Interviewer: The target is an NADPH-dependent FMN reductase-like domain-containing protein from Streptomycetaceae: MKFVAIVGSLRAGSLNRAVALSAADLCDPGVELTVFEGLAGLPFFEHDVEVVAPPAPVLAFRAQLAAADAVLITCPEYAAGMSGVLKNGLEWIVGGGELVDKPVAVVTASPATTGGERARAWTTETLRMMGADVLPESMSIPVAGSKIKGGRVADEGLRAQLRGVLAAMARSAKEKAELAAAEG

The starting minibinder is: MEDYELGYNLWMYHFDSVKEFESRIAASGKEPAPEVQANLAAKKGQVPKTEKNFWRLLKEWLEANS

This is the structural model for those sequences.
Amino acid sequence: MKFVAIVGSLRAGSLNRAVALSAADLCDPGVELTVFEGLAGLPFFEHDVEVVAPPAPVLAFRAQLAAADAVLITCPEYAAGMSGVLKNGLEWIVGGGELVDKPVAVVTASPATTGGERARAWTTETLRMMGADVLPESMSIPVAGSKIKGGRVADEGLRAQLRGVLAAMARSAKEKAELAAAEG
Amino acid sequence: MEDYELGYNLWMYHFDSVKEFESRIAASGKEPAPEVQANLAAKKGQVPKTEKNFWRLLKEWLEANS
Repeated sequence: MKFVAIVGSLRAGSLNRAVALSAADLCDPGVELTVFEGLAGLPFFEHDVEVVAPPAPVLAFRAQLAAADAVLITCPEYAAGMSGVLKNGLEWIVGGGELVDKPVAVVTASPATTGGERARAWTTETLRMMGADVLPESMSIPVAGSKIKGGRVADEGLRAQLRGVLAAMARSAKEKAELAAAEG
Repeated sequence: MEDYELGYNLWMYHFDSVKEFESRIAASGKEPAPEVQANLAAKKGQVPKTEKNFWRLLKEWLEANS
């Protein structure tokens, strides 16, 4: 079973990168989670380009998502919403349909007491428009700086919550694979 | 908006994208290169996938609201 974690932040010391790397460490045997940190390599979305000839970095990003059985997105809250680089990446994916009916979990990590809940809400709305199956186990992590040490989630409670998110992703991916086999 | 309404909008988005691509090929007056043909085939493949997704979402909504 293959997962991709999209890191929605570019900055050094990103809490959301730490969450994604920790998710990779916490996966059960038989699950391979790949962390994607390539959002900065995507050009700005242009409709006229997407329609006929998506650029090579976009095609590579789409191919990773197409091969994934479920997707994790980690994202900060920038200016009361998702990061610009994440929004740009999602804009490129709409026309490819790689997230249609795909299980997606959204995790926002923030030093703020709200944990980036606005970013999670806006990211969820964008993903629903794109046809993604956004999991109810999606969550916001308040005061995340205190829970992360050495670039990894150290808080045992948060580690348990992340395992719960990964388990929900695996369960949803299995259910969708079983439904597809029954219809095929 | 309900999920099935978003699903309809997504299906139409993909349908319109294929029509726009075909229109640009026709306007060029040239046979498209193999890479362009492959891109069009990939886009065409999304139309039935998004249509199926719409019908599933509508069925789920009807069952929940009947």

All structures and binding outcomes here are computational estimates, and none has been measured.

Assume the binder gets D3Y and E20L. D3 forms a salt bridge with target R128, while E20 hydrogen-bonds to target H47, rests against V51 and lies near the like-charged D48. Is binding predicted to drop?

Designer: Yes, steeply, and no reliable bound structure emerges. Losing polar contacts may be the cause, but the two mutations can't be separated. The starting design remains our reference, the best so far.

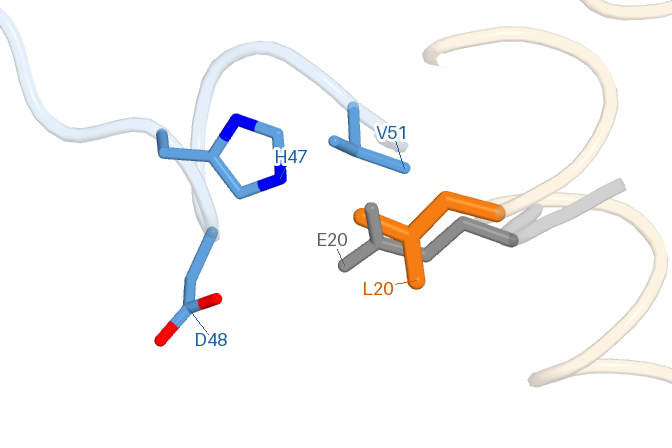
E20L is overlaid on the reference pose near target H47, D48 and V51, with the old side chain gray, the new one orange and target residues blue. Dashes in these pictures mark polar contacts in a single prediction; the text follows the consensus of the predictions, so the two can differ.

Interviewer: Binder L10, in the first helix, packs against target M130. Say whether L10S raises predicted binding.

Designer: It doesn't; it lowers it greatly, leaving the binder's placement uncertain. Small, polar serine probably can't replace leucine's hydrophobic contact with methionine.

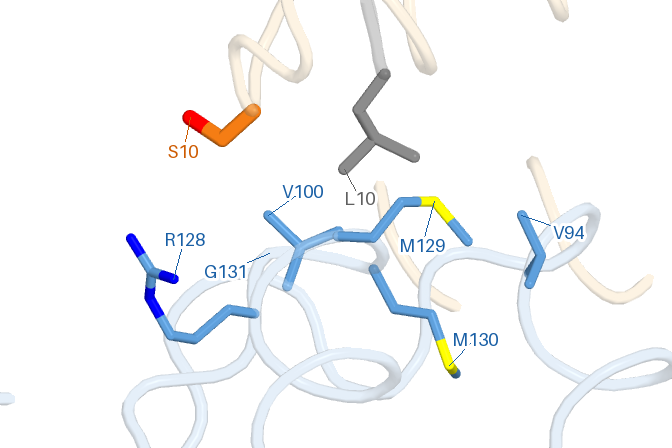
L10S is overlaid on the reference pose near target V94, M129 and M130.

Interviewer: Binder M1 grazes target R128, K43 pairs with target E50 and leans on V51, and K49 meets target V100 and the G97 backbone. Might M1Q, K43N and K49S make a weaker binder?

Designer: Yes, a far weaker one is predicted, with no dependable pose. Shortening both lysines plausibly costs a salt bridge and a backbone hydrogen bond, though no single mutation can be blamed.

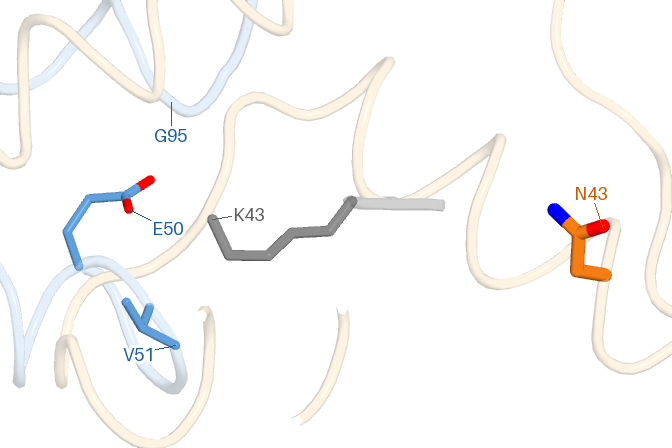
K43N is superimposed on the reference pose beside target E50, V51 and G95.

Interviewer: Binder L6 lies against target R128 and M129, and K43 against target E50 and V51. Before I order L6S with K43Q, does the pair hurt binding?

Designer: Yes, predicted binding suffers badly, and the mutant can't be placed with confidence. Lost hydrophobic packing, lost charge or both could be responsible.

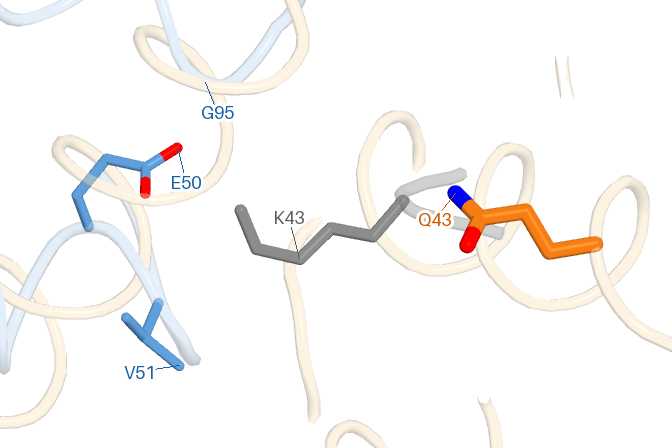
K43Q is laid onto the reference pose near target E50, V51 and G95.

Interviewer: Binder R24 holds target D48 through a salt bridge and a backbone hydrogen bond, while A42 has no stable contact. With R24K and A42H, would binding get stronger?

Designer: No, it is expected to weaken sharply. Lysine keeps the positive charge, and without a trustworthy pose the cause is unclear.

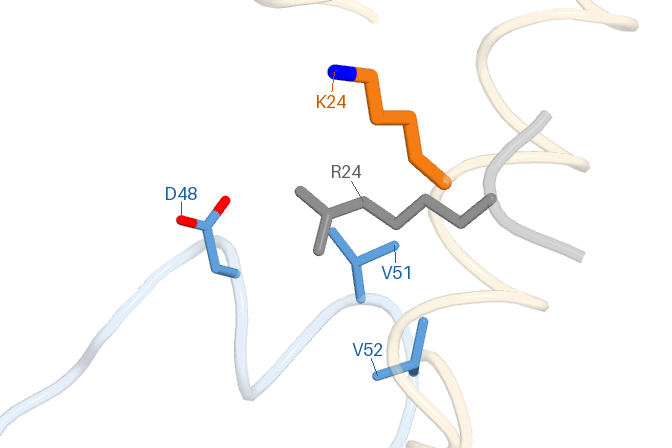
R24K is overlaid on the reference pose beside target D48, V51 and V52.

Interviewer: Binder F21 sits against target V51 and V52. Is the F21L mutant predicted to be the better binder?

Designer: Yes, predicted far better, and it becomes the reference. L21 keeps the contact with target V51. Binder E35 now reaches target A53, and binder N39 gains hydrogen bonds to the target backbone at E50 and V51, although binder R24 loses its packing against D48. The smaller side chain may let the second helix settle closer.

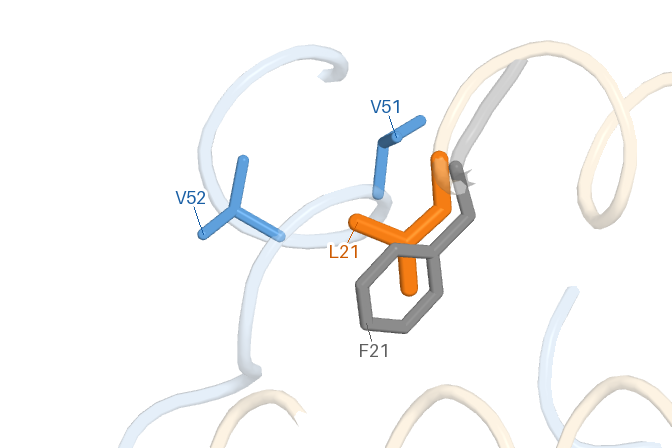
F21L is shown with target V51 and V52.

Interviewer: Binder F15 has no regular partner, and Q46 touches target G96 and hydrogen-bonds to its backbone. Assume F15R and Q46N are introduced. Is binding predicted to drop?

Designer: No, it's predicted to rise, and both join the reference. R15 still has no consistent contact, while N46 bonds to the backbone of target G95 as well as G96. The shorter amide may suit this glycine-rich stretch, though its effect isn't isolated.

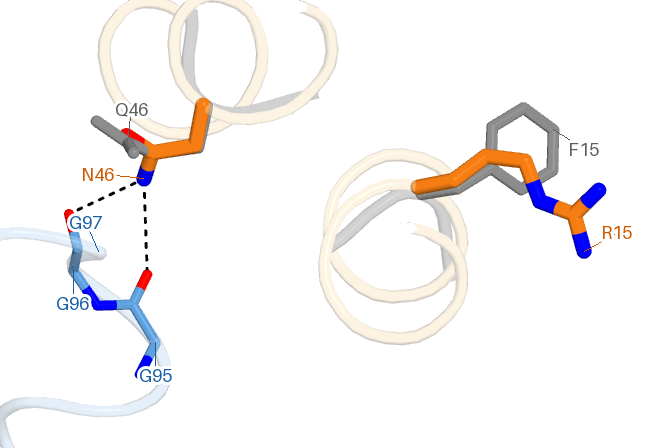
Q46N and F15R appear with target G95, G96 and G97.

Interviewer: Binder M1 only brushes target R128. Say whether M1D raises binding.

Designer: It doesn't; predicted binding is flat, so the reference stands. D1 hydrogen-bonds through its backbone to target R128, which may be worth little at a flexible chain end.

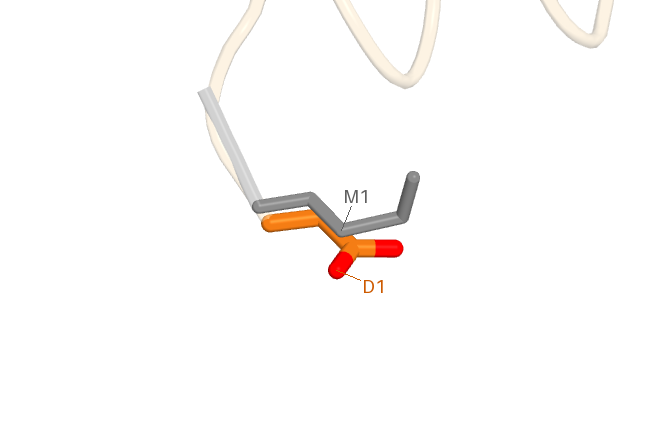
M1D is shown with no target residue close enough to draw.

Interviewer: Binder N53 rests on target V100. I wonder whether N53Q makes a weaker binder.

Designer: Not weaker, just equivalent in the prediction, so it isn't kept. Q53 adds hydrogen bonds to target D101 and the G131 backbone, but binder R56 stops packing against D101. The gain and loss may cancel.

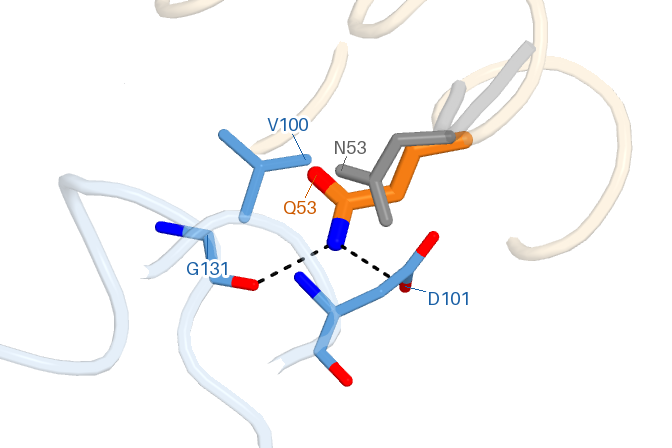
N53Q appears beside target V100, D101 and G131.

Interviewer: Binder K43 has its salt bridge to target E50, and binder T50 skims target V100. Before K43L and T50I go on the order sheet, do they hurt binding?

Designer: Yes, modelled binding suffers. I50 settles against target V100, but L43 hardly reaches target V51 and G95, and binder L21, N39 and R56 lose contacts. Leucine can't pair with glutamate, a plausible but unproven cause.

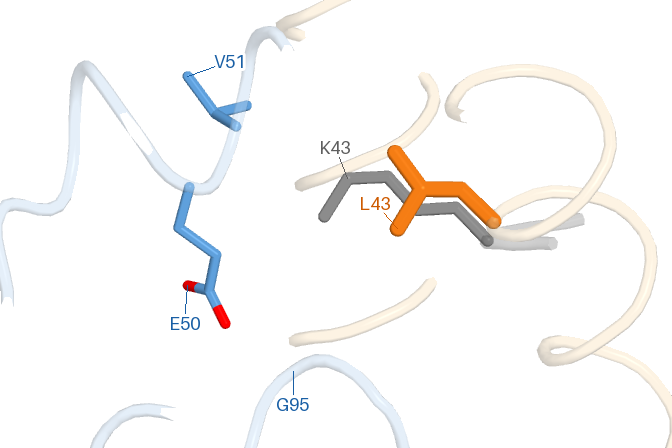
K43L is shown near target E50, V51 and G95.

Interviewer: Take binder L10, against target M130, and T50, just reaching target V100. If the binder carried L10S and T50I, would binding get stronger?

Designer: No, it is predicted to weaken greatly. I50 again meets target V100, but S10 scarcely touches target M130, and binder N39 and K49 lose hydrogen bonds to the target backbone. Since L10S also does badly alone, the missing leucine is the likelier cause.

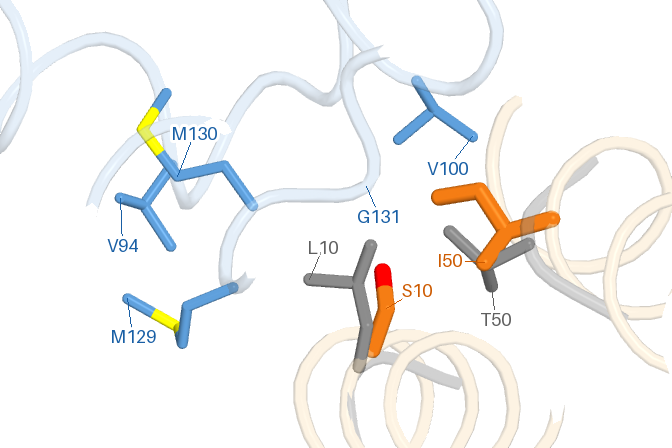
L10S and T50I appear with target V94, V100 and M130.

Interviewer: Binder R15 lacks a steady partner, while R24 and K43 pair with target D48 and E50. Is the mutant with R15K, R24Y and K43R predicted to be better?

Designer: No, predicted far worse, with no credible bound arrangement. Tyrosine or the larger arginine might crowd the interface, but that is conjecture.

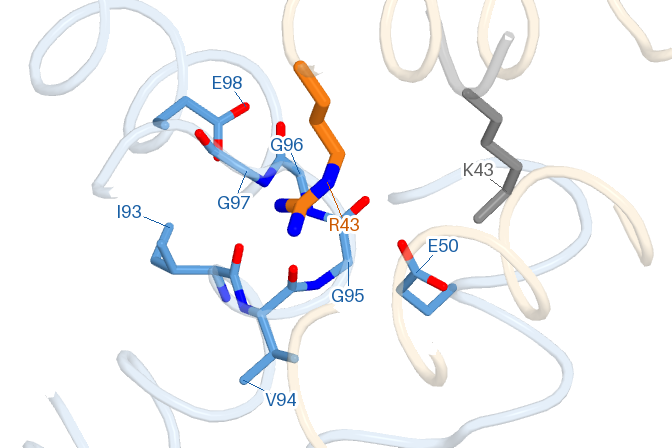
K43R is overlaid on the reference pose near target E50, G95 and E98.

Interviewer: Binder S17 lightly touches target E50. Assume S17L is introduced. Is binding predicted to drop?

Designer: No, it's predicted to stay level, and the reference holds. L17 only brushes target H47, E50, V51 and G95. Binder K43 gains a bond to the target E50 backbone while binder N39 loses packing against target V52, perhaps an even trade.

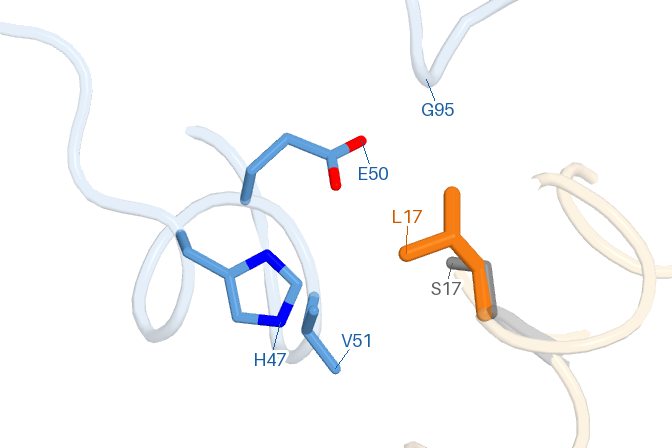
S17L is shown among target H47, E50, V51 and G95.

Interviewer: Binder R24 forms a salt bridge with target D48. Say whether R24E raises binding.

Designer: It doesn't; computed binding is about the same, and R24 stays. E24 finds no lasting partner, and binder E35 and N39 lose some packing. The contacts don't explain this tolerance, but the bridge seems dispensable in this reference.

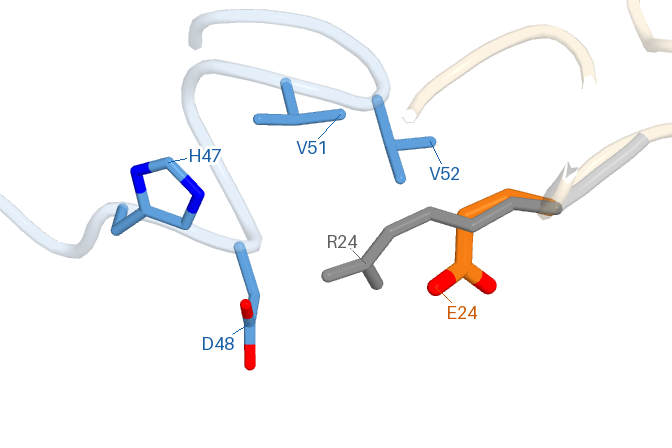
R24E appears near target H47, D48, V51 and V52.

Interviewer: Binder H14 bonds to the backbone of target V94, N46 to that of target G95 and G96, and binder V36 grazes target V52 and A53. Might H14V, V36Q and N46Y make a weaker binder?

Designer: Yes, much weaker by prediction. Q36 packs against target V52, and Y46 spreads over the target's glycines and V100, bonding to the V94 and G97 backbone. But V14 loses histidine's hydrogen bond, and binder K49 loses its bond to target G97. The new contacts apparently don't make up for the old.

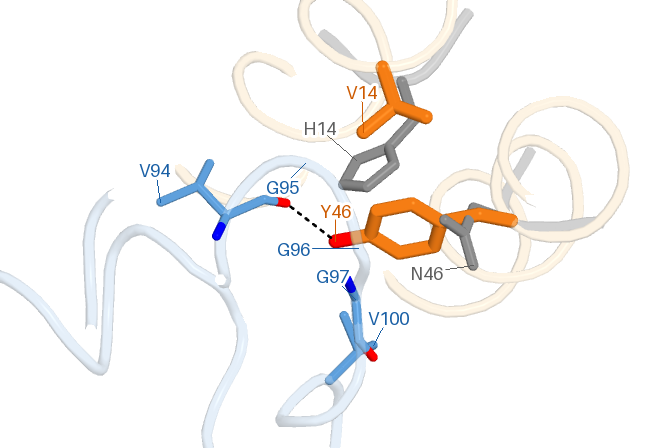
N46Y and H14V are shown with target V94, G95, G96, G97 and V100.

Interviewer: Binder M1 skims target R128, A42 has no stable contact, and K49 bonds to the target G97 backbone. Is the mutant with M1Q, A42H and K49M predicted to be better?

Designer: Yes, predicted better, and it becomes the reference. Q1's backbone bonds to target R128, H42 bonds to target E98 and the G96 backbone, and M49 lies against target G97 and V100. Any of these could help. M1Q and A42H also appear in earlier losing mutants, so a combination's result doesn't settle each member's worth.

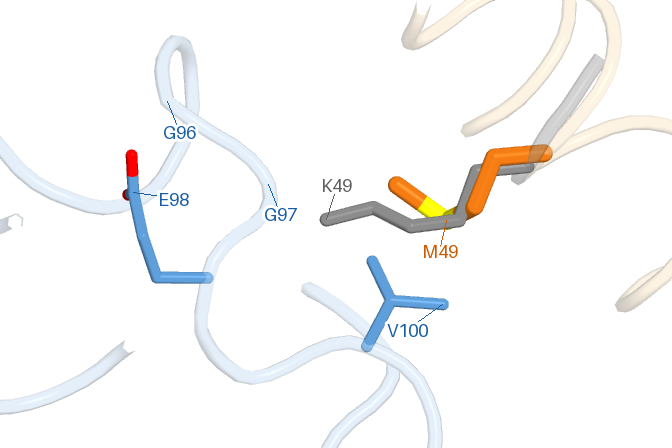
K49M appears with target G96, G97, E98 and V100.

Interviewer: Binder Y4 has no regular contact, H42 bonds to target G96 and E98, and N53 touches target V100. Before I order Y4W, H42K and N53R, do they hurt binding?

Designer: Yes, predicted binding suffers severely, and the pose is unresolved. Lysine may fail to reproduce histidine's hydrogen-bond geometry, though either other mutation could be responsible.

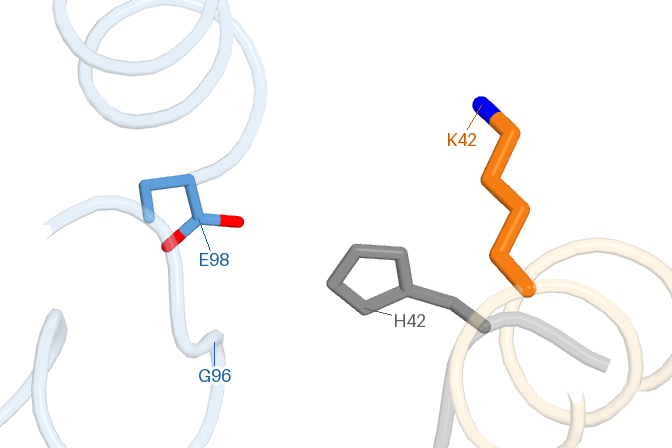
H42K is superimposed on the reference pose beside target G96 and E98.

Interviewer: Binder L10 still meets target M130, and H42 meets target G96 and E98. With L10W and H42W, would binding get stronger?

Designer: No, it is expected to weaken greatly. W10 contacts target V94, M129 and M130, bonding to the M130 backbone, while W42 touches target G96 and E98 without histidine's hydrogen bonds. Binder Q1, D3 and L6 all lose contacts with target R128, suggesting that the added bulk displaces that end of the first helix.

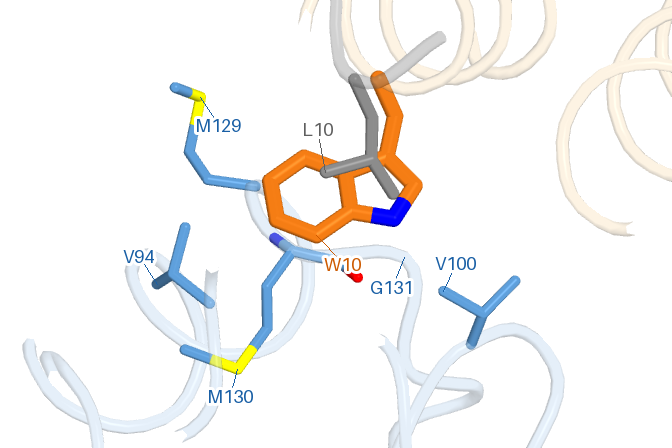
L10W is shown among target V94, V100, M129 and M130.

Interviewer: Which design comes out best overall?

Designer: The one carrying M1Q, F15R, F21L, A42H, Q46N and K49M, predicted to bind far better than the start, with a confidently modelled interface: QEDYELGYNLWMYHRDSVKELESRIAASGKEPAPEVQANLAHKKGNVPMTEKNFWRLLKEWLEANS

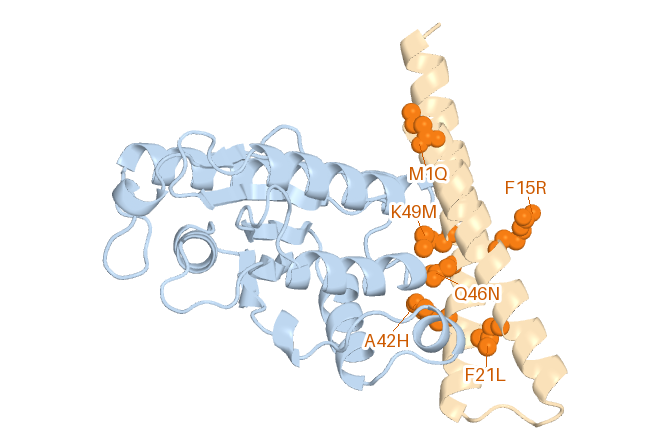
The final complex shows the target in pale blue and the binder in pale orange, with side chains that differ from the start as orange spheres.

Interviewer: What does this target want from a binder?

Designer: The predictions favor medium-sized hydrophobic side chains at binder positions 10 and 21, against target M130 and V51. Single mutations support both: leucine beats serine at 10 and phenylalanine at 21.

Along target V94 to V100, they favor hydrogen bonds to the backbone from binder H14, H42 and N46, with M49 packing alongside. They also favor keeping binder K43 opposite target E50, and binder D3 and L6 against target R128. Those preferences rest on combined mutations and are less certain.

Binder positions 1, 17, 24 and 53 each tolerate a single mutation with little predicted change. The predictions argue against shrinking L10, replacing K43, or adding large aromatics at 10, 42 or 46, even when they touch more of the target.